# Designing a minibinder for NATD1

How does a small protein hold a surface that is part exposed strand and part helix? A strand edge offers backbone hydrogen bonds, while a helix mixing nonpolar and charged side chains demands close packing without stranding a charge away from water. Protein NATD1 from Rhabditomorpha poses this problem to a 91-residue minibinder. All structures and binding outcomes here are computed, not measured.

Target sequence: FPHLGNGSAAKLCYDELPGRILDFVHTETPPDQQGKGVARMLVKEGFKYAAENKFKIRPTCPYVAKYATEMATEDERKLLTTYRDLA

Starting binder: QSASRSSRELLAFVFEDPDGYLWIYLFARDPSSERYYLIKGFIEFRDKNRGYDFERAAEDARFPVEASSLEEAVAKARERFDAFAREFLAR

Predicted starting complex, target first:
């Protein structure tokens, strides 16, 4: 029974900062996964984690900052440490 | 001073089958435990965005995947969810 993947892995790296802030510092999307929505999904799950645990998000990663501007819901934007600056 | 802290990771392993379905397994990696925790798996049609979420199977990840590499973790996760996902797609 084959278990071999023809896939690849994307990741979102984050650090916890003082004051209940998650710094979303890095994303990686393999070239063959670009355009498939994987990075968007990872960031969305990261926002979900922060909301559930009452963290704010610092969008250090350029892609997370793009997500925050172009794709995030209003509830997600309220989690950003930069929320006022984006409005 | 203090030992360096590894960043935590949220990982998505993605593969595409010949029919155009994206199979996605989400893991959390806790560097302190060196284990992978399966969070959820779902299937998404690229053209129709017909996401499938089997969070029920992801909740079973209270039994962490014991693996020393992402490749091993993915192999175990595929075996666990593959029959469920195929049954769903056969509807």
């Amino acid at each position: 029974f084959p278990h071999l993947g023809n896939g690849s892995a994307a990741k979102l790296c984050y650090d916890e900062l003082p004051g209940r802030i998650l710094d979303f510092v890095h994303t990686e999307t393999p070239p063959d996964q670009q355009g498939k929505g994987v990075a968007r999904m990872l960031v969305k799950e990261g926002f979900k984690y922060a909301a559930e645990n009452k963290f704010k998000i610092r969008p250090t990663c350029p892609y997370v900052a793009k997500y925050a501007t172009e794709m995030a819901t209003e509830d997600e934007r309220k989690l950003l440490t930069t929320y006022r600056d984006l409005a | 001073q203090s030992a360096s802290r590894s960043s935590r990771e949220l990982l998505a392993f993605v593969f595409e089958d010949p029919d155009g379905y994206l199979w996605i397994y989400l893991f959390a990696r806790d560097p302190s435990s060196e284990r992978y925790y399966l969070i959820k798996g779902f299937i998404e049609f690229r053209d129709k965005n017909r996401g499938y979420d089997f969070e029920r199977a992801a909740e079973d990840a209270r039994f962490p995947v014991e693996a020393s590499s992402l490749e091993e973790a993915v192999a175990k996760a595929r075996e666990r969810f593959d029959a469920f996902a195929r049954e769903f797609l056969a509807r």

Initially, binder Arg8, Leu10, Ala12 and Val14, on the first strand, pair with the backbone of target Tyr14, Leu12, Ala10 and Ser8, respectively. Each mutant is compared with the parent sequence, meaning the best design so far.

## 1. E9D and A12V

Problem: Do E9D and A12V, both on the first strand, favour predicted binding or disfavour it?

Solution: They strongly disfavour it in the prediction. In the parent sequence, Glu9 forms a salt bridge with target Lys11 and Ala12 rests against target Leu42. The mutant cannot be placed reliably on the target. A shorter acid or a branched valine might disturb the pairing, but their effects cannot be separated.

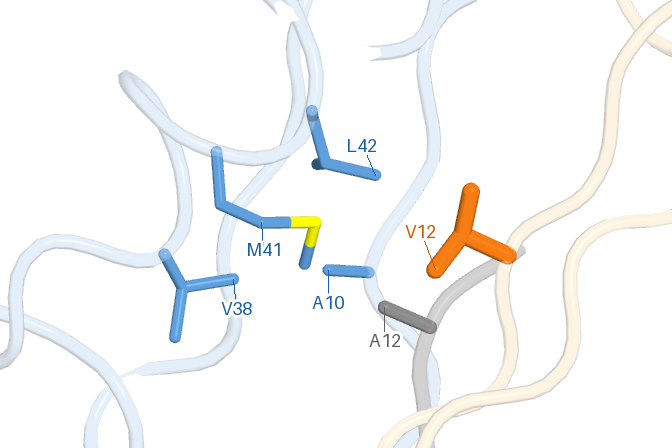
A12V, with the old side chain gray, the new one orange, and target Ala10, Val38, Met41 and Leu42 blue. Each close-up shows one of several predicted models, with close polar atoms joined by dashes; the text goes by what most predictions agree on, which may be fewer bonds.

## 2. A12L

Problem: Rate A12L as positive, negative or null for predicted affinity.

Solution: Positive, most likely. Leucine keeps the backbone bond to target Ala10 and the contact with Leu42, and also reaches Met41. The binder shifts, bringing its Glu9 against target Lys11. Leucine probably fills nonpolar space that alanine leaves open. This mutant becomes the parent sequence.

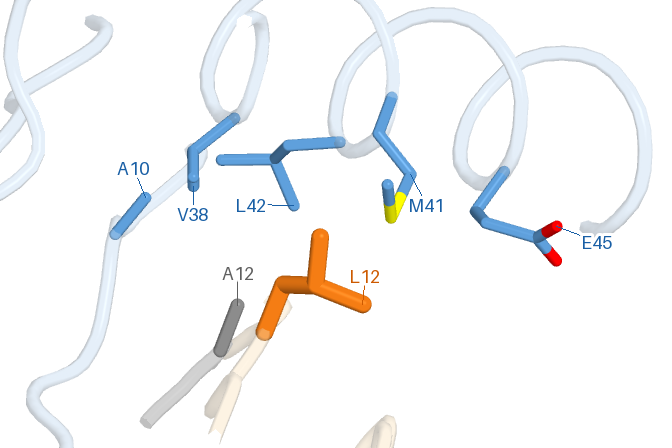
A12L beside target Ala10, Val38, Met41, Leu42 and Glu45.

## 3. L11P and V74L

Problem: Would you keep or drop a mutant with L11P in the first strand and V74L in the helix?

Solution: Drop it; predicted binding suffers. Leu11 lies against target Lys11, which proline only grazes, and position 74 loses target Leu4 as the binder moves. Proline lacks an amide hydrogen and suits strands poorly, although either replacement could be responsible.

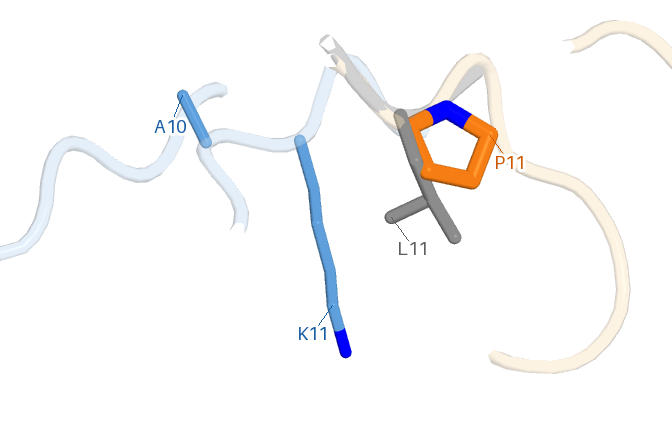
L11P beside target Ala10 and Lys11.

## 4. R78A

Problem: If the binder's helix carried R78A, would modelled binding get stronger?

Solution: Yes, it is predicted to strengthen. Arg78 has no lasting contact with the target, and alanine just brushes target Phe1 and Leu4. Such light contact explains little, though removing a long, charged side chain may ease the approach to these nonpolar residues. R78A is carried forward.

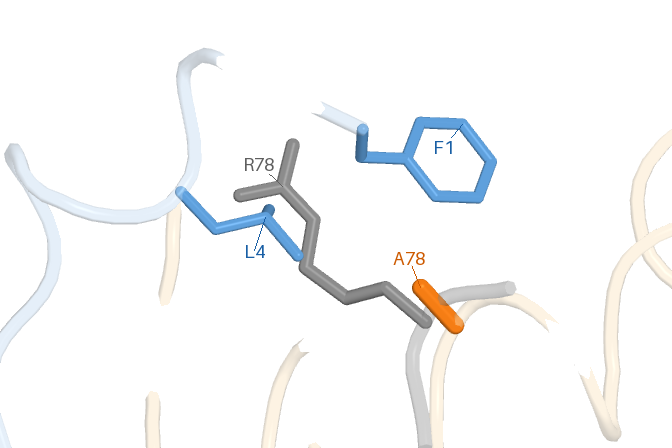
R78A beside target Phe1 and Leu4.

## 5. L70F

Problem: Would L70F, also in the helix, strengthen the predicted grip?

Solution: No, the modelled grip weakens. Leucine skims target Ala9, whereas phenylalanine presses on Gly7, Ser8 and Ala9. The extra contact brings no benefit, perhaps because a rigid ring crowds the start of the target strand.

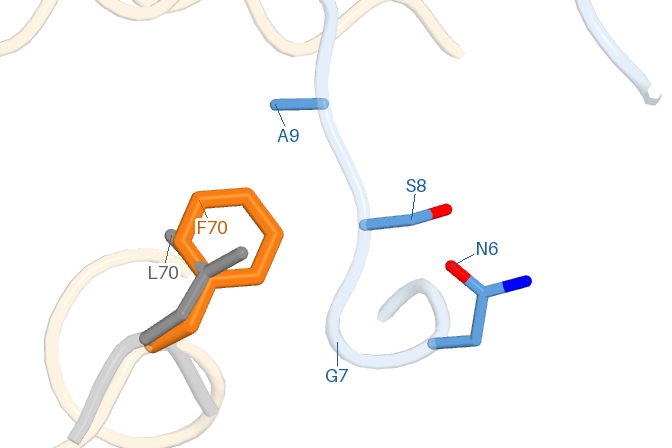
L70F beside target Asn6, Gly7, Ser8 and Ala9.

## 6. L26R

Problem: Tell me if L26R, on the second strand, compromises predicted binding.

Solution: Yes, and severely in the model. Leu26 lies against target Glu45. Arginine keeps that contact, bonds to its backbone and forms salt bridges with Glu45 and Glu52. However, binder Lys40 loses its own bridge to Glu45, and binder Val14 leaves target Val38. The new ion pairs apparently cannot repay these losses and the cost of shedding water.

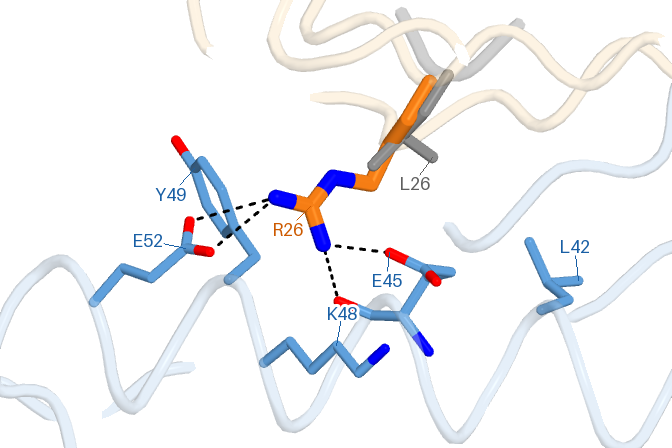
L26R beside target Leu42, Glu45, Lys48, Tyr49 and Glu52.

## 7. F42L

Problem: Does F42L, on the third strand, favour predicted binding or disfavour it?

Solution: Neither, it seems. Phenylalanine rests on target Glu45, which the smaller leucine scarcely reaches, so this contact probably contributes little. The parent sequence keeps Phe42.

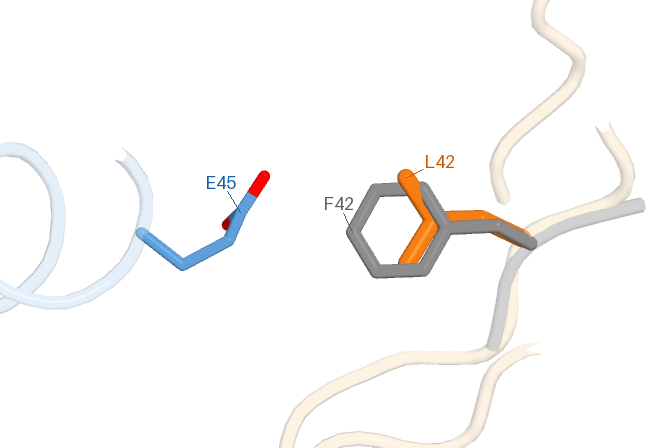
F42L beside target Glu45.

## 8. L26M

Problem: Rate L26M as positive, negative or null for predicted affinity.

Solution: Negative, most likely. Methionine meets target Glu45 as leucine does, and binder Phe15 gains target Pro2, so the contacts do not explain the decline. Methionine and arginine are both longer and more flexible than leucine, suggesting that position 26 prefers a compact side chain.

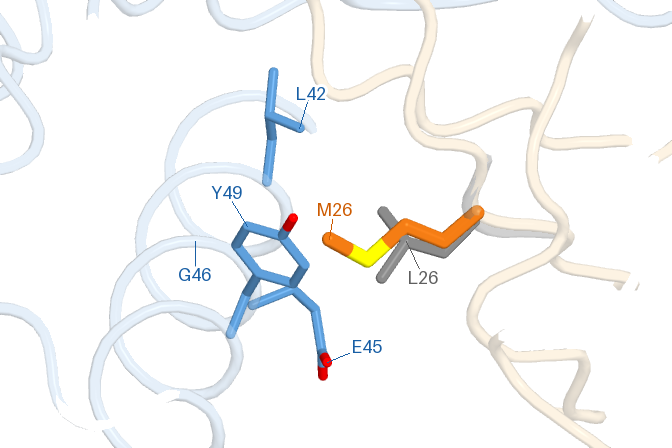
L26M beside target Leu42, Glu45, Gly46 and Tyr49.

## 9. L10M

Problem: Would you keep or drop the first-strand mutant L10M?

Solution: Drop it; binding is expected to suffer. Methionine retains leucine's backbone bond and its contacts with target Leu12, Tyr14 and Tyr49, and adds Gly46. Meanwhile, binder Ile39 loses Tyr49. Leucine's branched shape may fit this nonpolar patch with less disturbance to its neighbours.

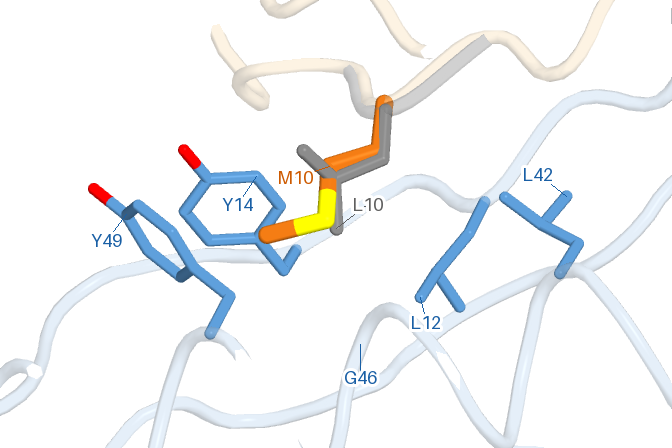
L10M beside target Leu12, Tyr14, Leu42, Gly46 and Tyr49.

## 10. R8F and L12W

Problem: If the first strand carried R8F and L12W, would modelled binding get stronger?

Solution: No, it is predicted to weaken greatly. Phe8 meets target Tyr14 much as arginine does. Trp12 extends beyond target Met41 and Leu42 to Val38 and Glu45, while binder Val14 loses Val38 and binder Ile24 loses Met41. The bulky ring may displace its neighbours, although R8F could share the blame.

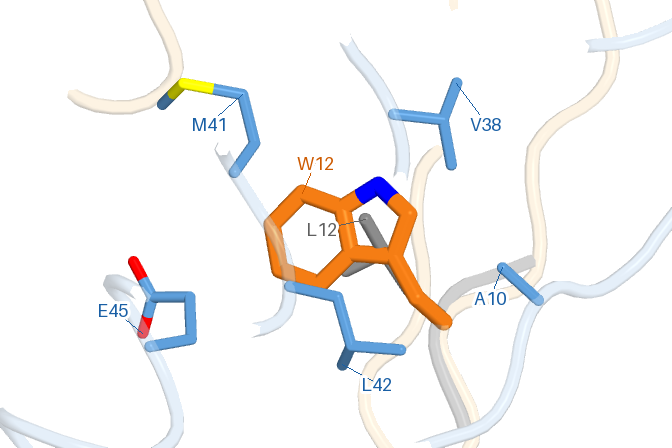
L12W beside target Ala10, Val38, Met41, Leu42 and Glu45.

## 11. E9V and L12D

Problem: Would E9V with L12D strengthen the predicted grip?

Solution: No, the modelled grip is far weaker, and no dependable arrangement of the complex emerges. Valine cannot reproduce Glu9's salt bridge to target Lys11, and aspartate puts a charge where leucine meets target Met41 and Leu42. Burying that charge is a plausible cause, but it is not tested alone.

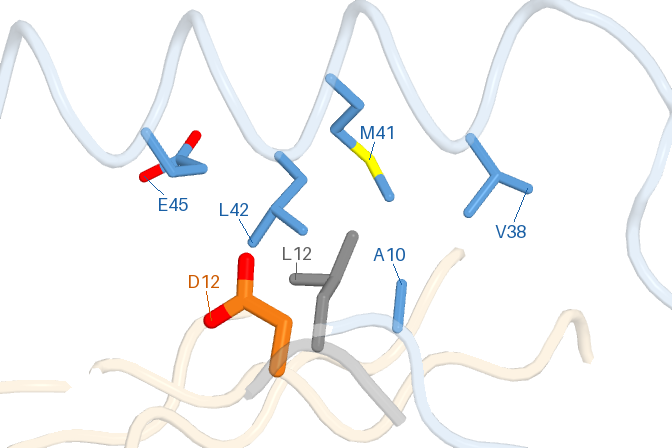
L12D beside target Ala10, Val38, Met41, Leu42 and Glu45.

## 12. S7Q and L12V

Problem: Tell me if S7Q, in the loop before the first strand, together with L12V compromises predicted binding.

Solution: Yes, the predicted loss is large. Gln7 preserves serine's hydrogen bond to target Asp15 and adds contact with Cys13. Val12 keeps target Leu42 but loses Met41, and binder Phe13, Phe15 and Ile39 each lose a contact. Both mutants with Val12 fare badly, which casts suspicion on its short, branched shape, though each carries a second replacement.

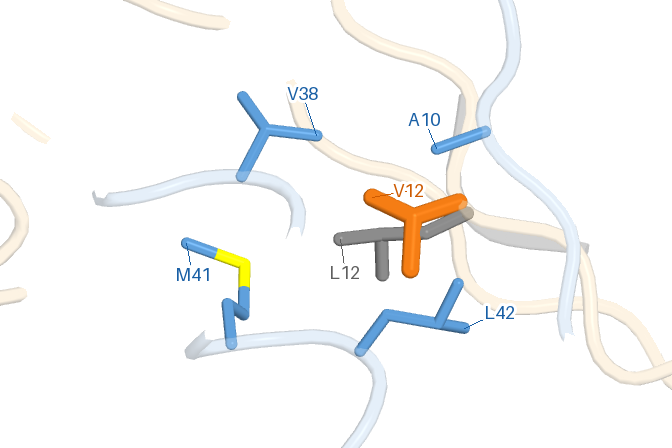
L12V beside target Ala10, Val38, Met41 and Leu42.

## 13. E9Q and E71R

Problem: Do E9Q in the first strand and E71R in the helix favour predicted binding or disfavour it?

Solution: They favour it in the model. Gln9 gives up the salt bridge to target Lys11 and only brushes the target strand, while neither residue at 71 holds the target. The binder repositions: its Leu11 gains target Phe1, its Glu16 pairs with target Lys36, and its Ala28 meets target Tyr49. Some contacts go, including binder Ser7's bond to target Asp15. The new placement may explain the gain, but neither replacement can be credited alone. Both join the parent sequence.

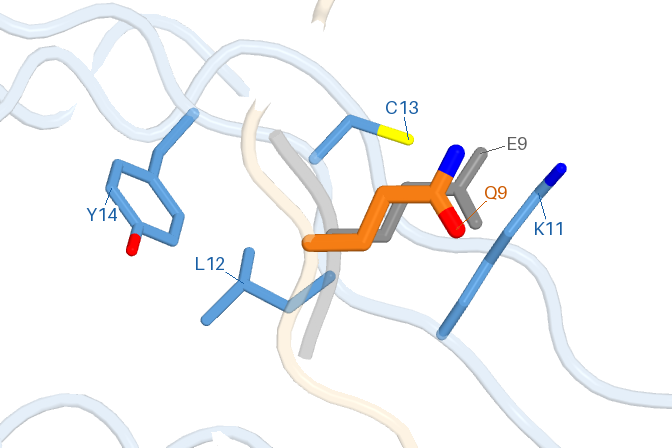
E9Q beside target Lys11, Leu12, Cys13 and Tyr14.

## 14. P31E and E55D

Problem: Rate the loop replacements P31E and E55D, together, as positive, negative or null for predicted affinity.

Solution: Negative, most likely. Pro31 sits against target Tyr49, Asn53 and Phe55, and Glu55 against target Lys48. Neither new residue maintains contact, and the binder shifts, its Ala28 and Arg29 also releasing Tyr49. Glutamate may suit the aromatic patch less well than proline, though the shorter Asp55 could matter too.

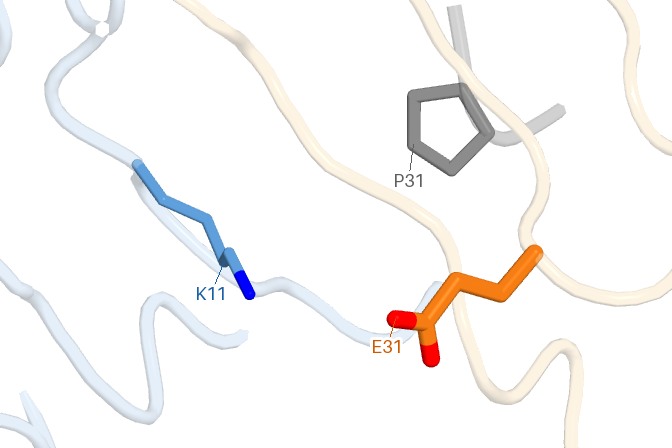
P31E with target Lys11, the old binder laid onto the new pose.

## 15. S7R

Problem: Would you keep or drop the loop mutant S7R?

Solution: Either way; predicted binding hardly shifts. Serine now has no stable partner, whereas arginine touches target Cys13 and forms a salt bridge with Asp15. Binder Leu11 loses target Phe1, however, and binder Asp53 loses its bridge to target Lys48. Gains and losses may cancel, and Ser7 stays.

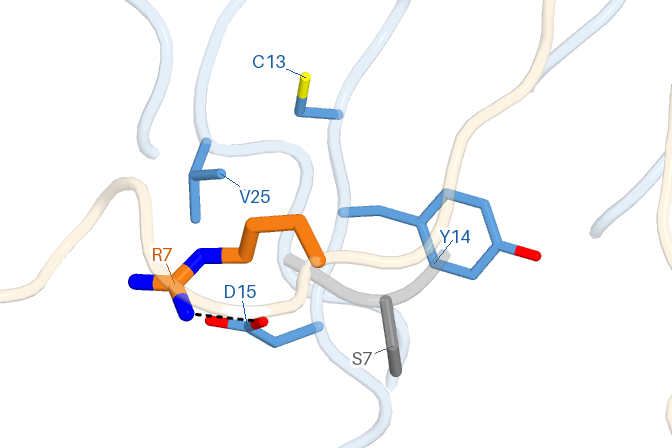
S7R beside target Cys13, Tyr14, Asp15 and Val25.

## 16. G51R

Problem: If a binder loop carried G51R, would modelled binding get stronger?

Solution: No, it is expected to weaken. Neither residue holds the target, yet the binder moves. Its Ala28 and Arg29 lose target Tyr49 and its Leu11 loses target Phe1, while Ser7 and Phe13 regain contacts. The effect seems indirect: glycine may allow a loop shape that arginine resists.

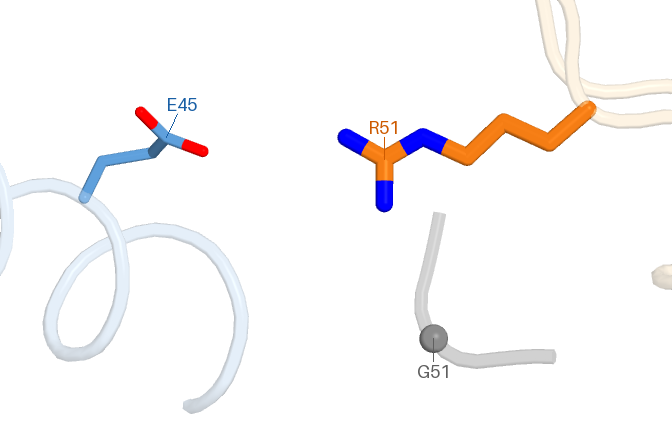
G51R with target Glu45, the old binder laid onto the new pose.

## 17. A28D

Problem: Would A28D, on the second strand, strengthen the predicted grip?

Solution: No, the modelled grip loosens. Alanine nestles against target Tyr49, whereas aspartate hydrogen-bonds to Tyr14 and Tyr49. In the shifted complex, binder Arg8 and Leu10 gain contacts with target Tyr14, but binder Arg29 and Pro31 lose Tyr49. The new bonds probably do not compensate for the lost packing and a partly buried charge.

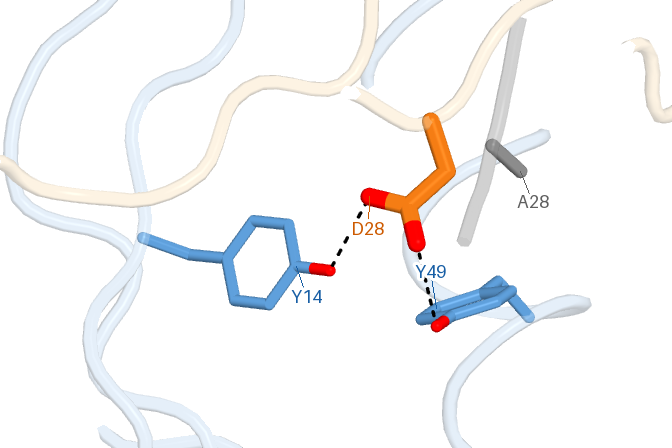
A28D beside target Tyr14 and Tyr49.

## The resulting design

The best design is mutant 13, carrying E9Q, A12L, E71R and R78A. Its modelled interface is confident, and it is predicted to bind far better than the starting binder.

Final binder: QSASRSSRQLLLFVFEDPDGYLWIYLFARDPSSERYYLIKGFIEFRDKNRGYDFERAAEDARFPVEASSLREAVAKAAERFDAFAREFLAR

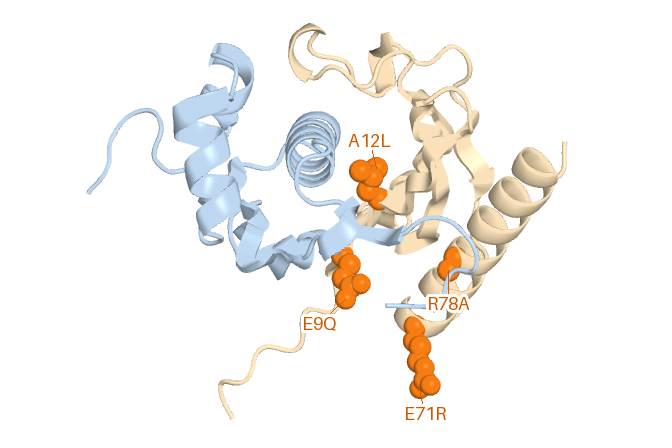
The final complex, with the target pale blue, the binder pale orange, and side chains that differ from the start as orange spheres.

## What this target wants

The predictions favour a strand that pairs with the target backbone through binder positions 8, 10, 12 and 14. Leucine is preferred at 10, against target Leu12 and Tyr49, and at 12, against Met41 and Leu42, while binder Val14 covers target Val38. Leu12 outperforms alanine, and mutants with valine, tryptophan or aspartate there fare much worse, though always alongside another replacement.

Along the target helix, the models favour compact, uncharged side chains: binder Leu26 against Glu45, and Ala28 and probably Pro31 against Tyr49. On the binder's helix, they prefer alanine to arginine at 78, near target Pro2, and leucine to phenylalanine at 70. Salt bridges flank the final interface, joining binder Arg8, Glu16 and Asp53 to target Glu16, Lys36 and Lys48, respectively, although the starting bridge to target Lys11 appears dispensable.

The predictions argue against charges at 26 or 28, methionine at 10 or 26, arginine in place of Gly51 and, less certainly, proline in the pairing strand. An added contact is no guarantee of better predicted binding, especially when it displaces existing ones.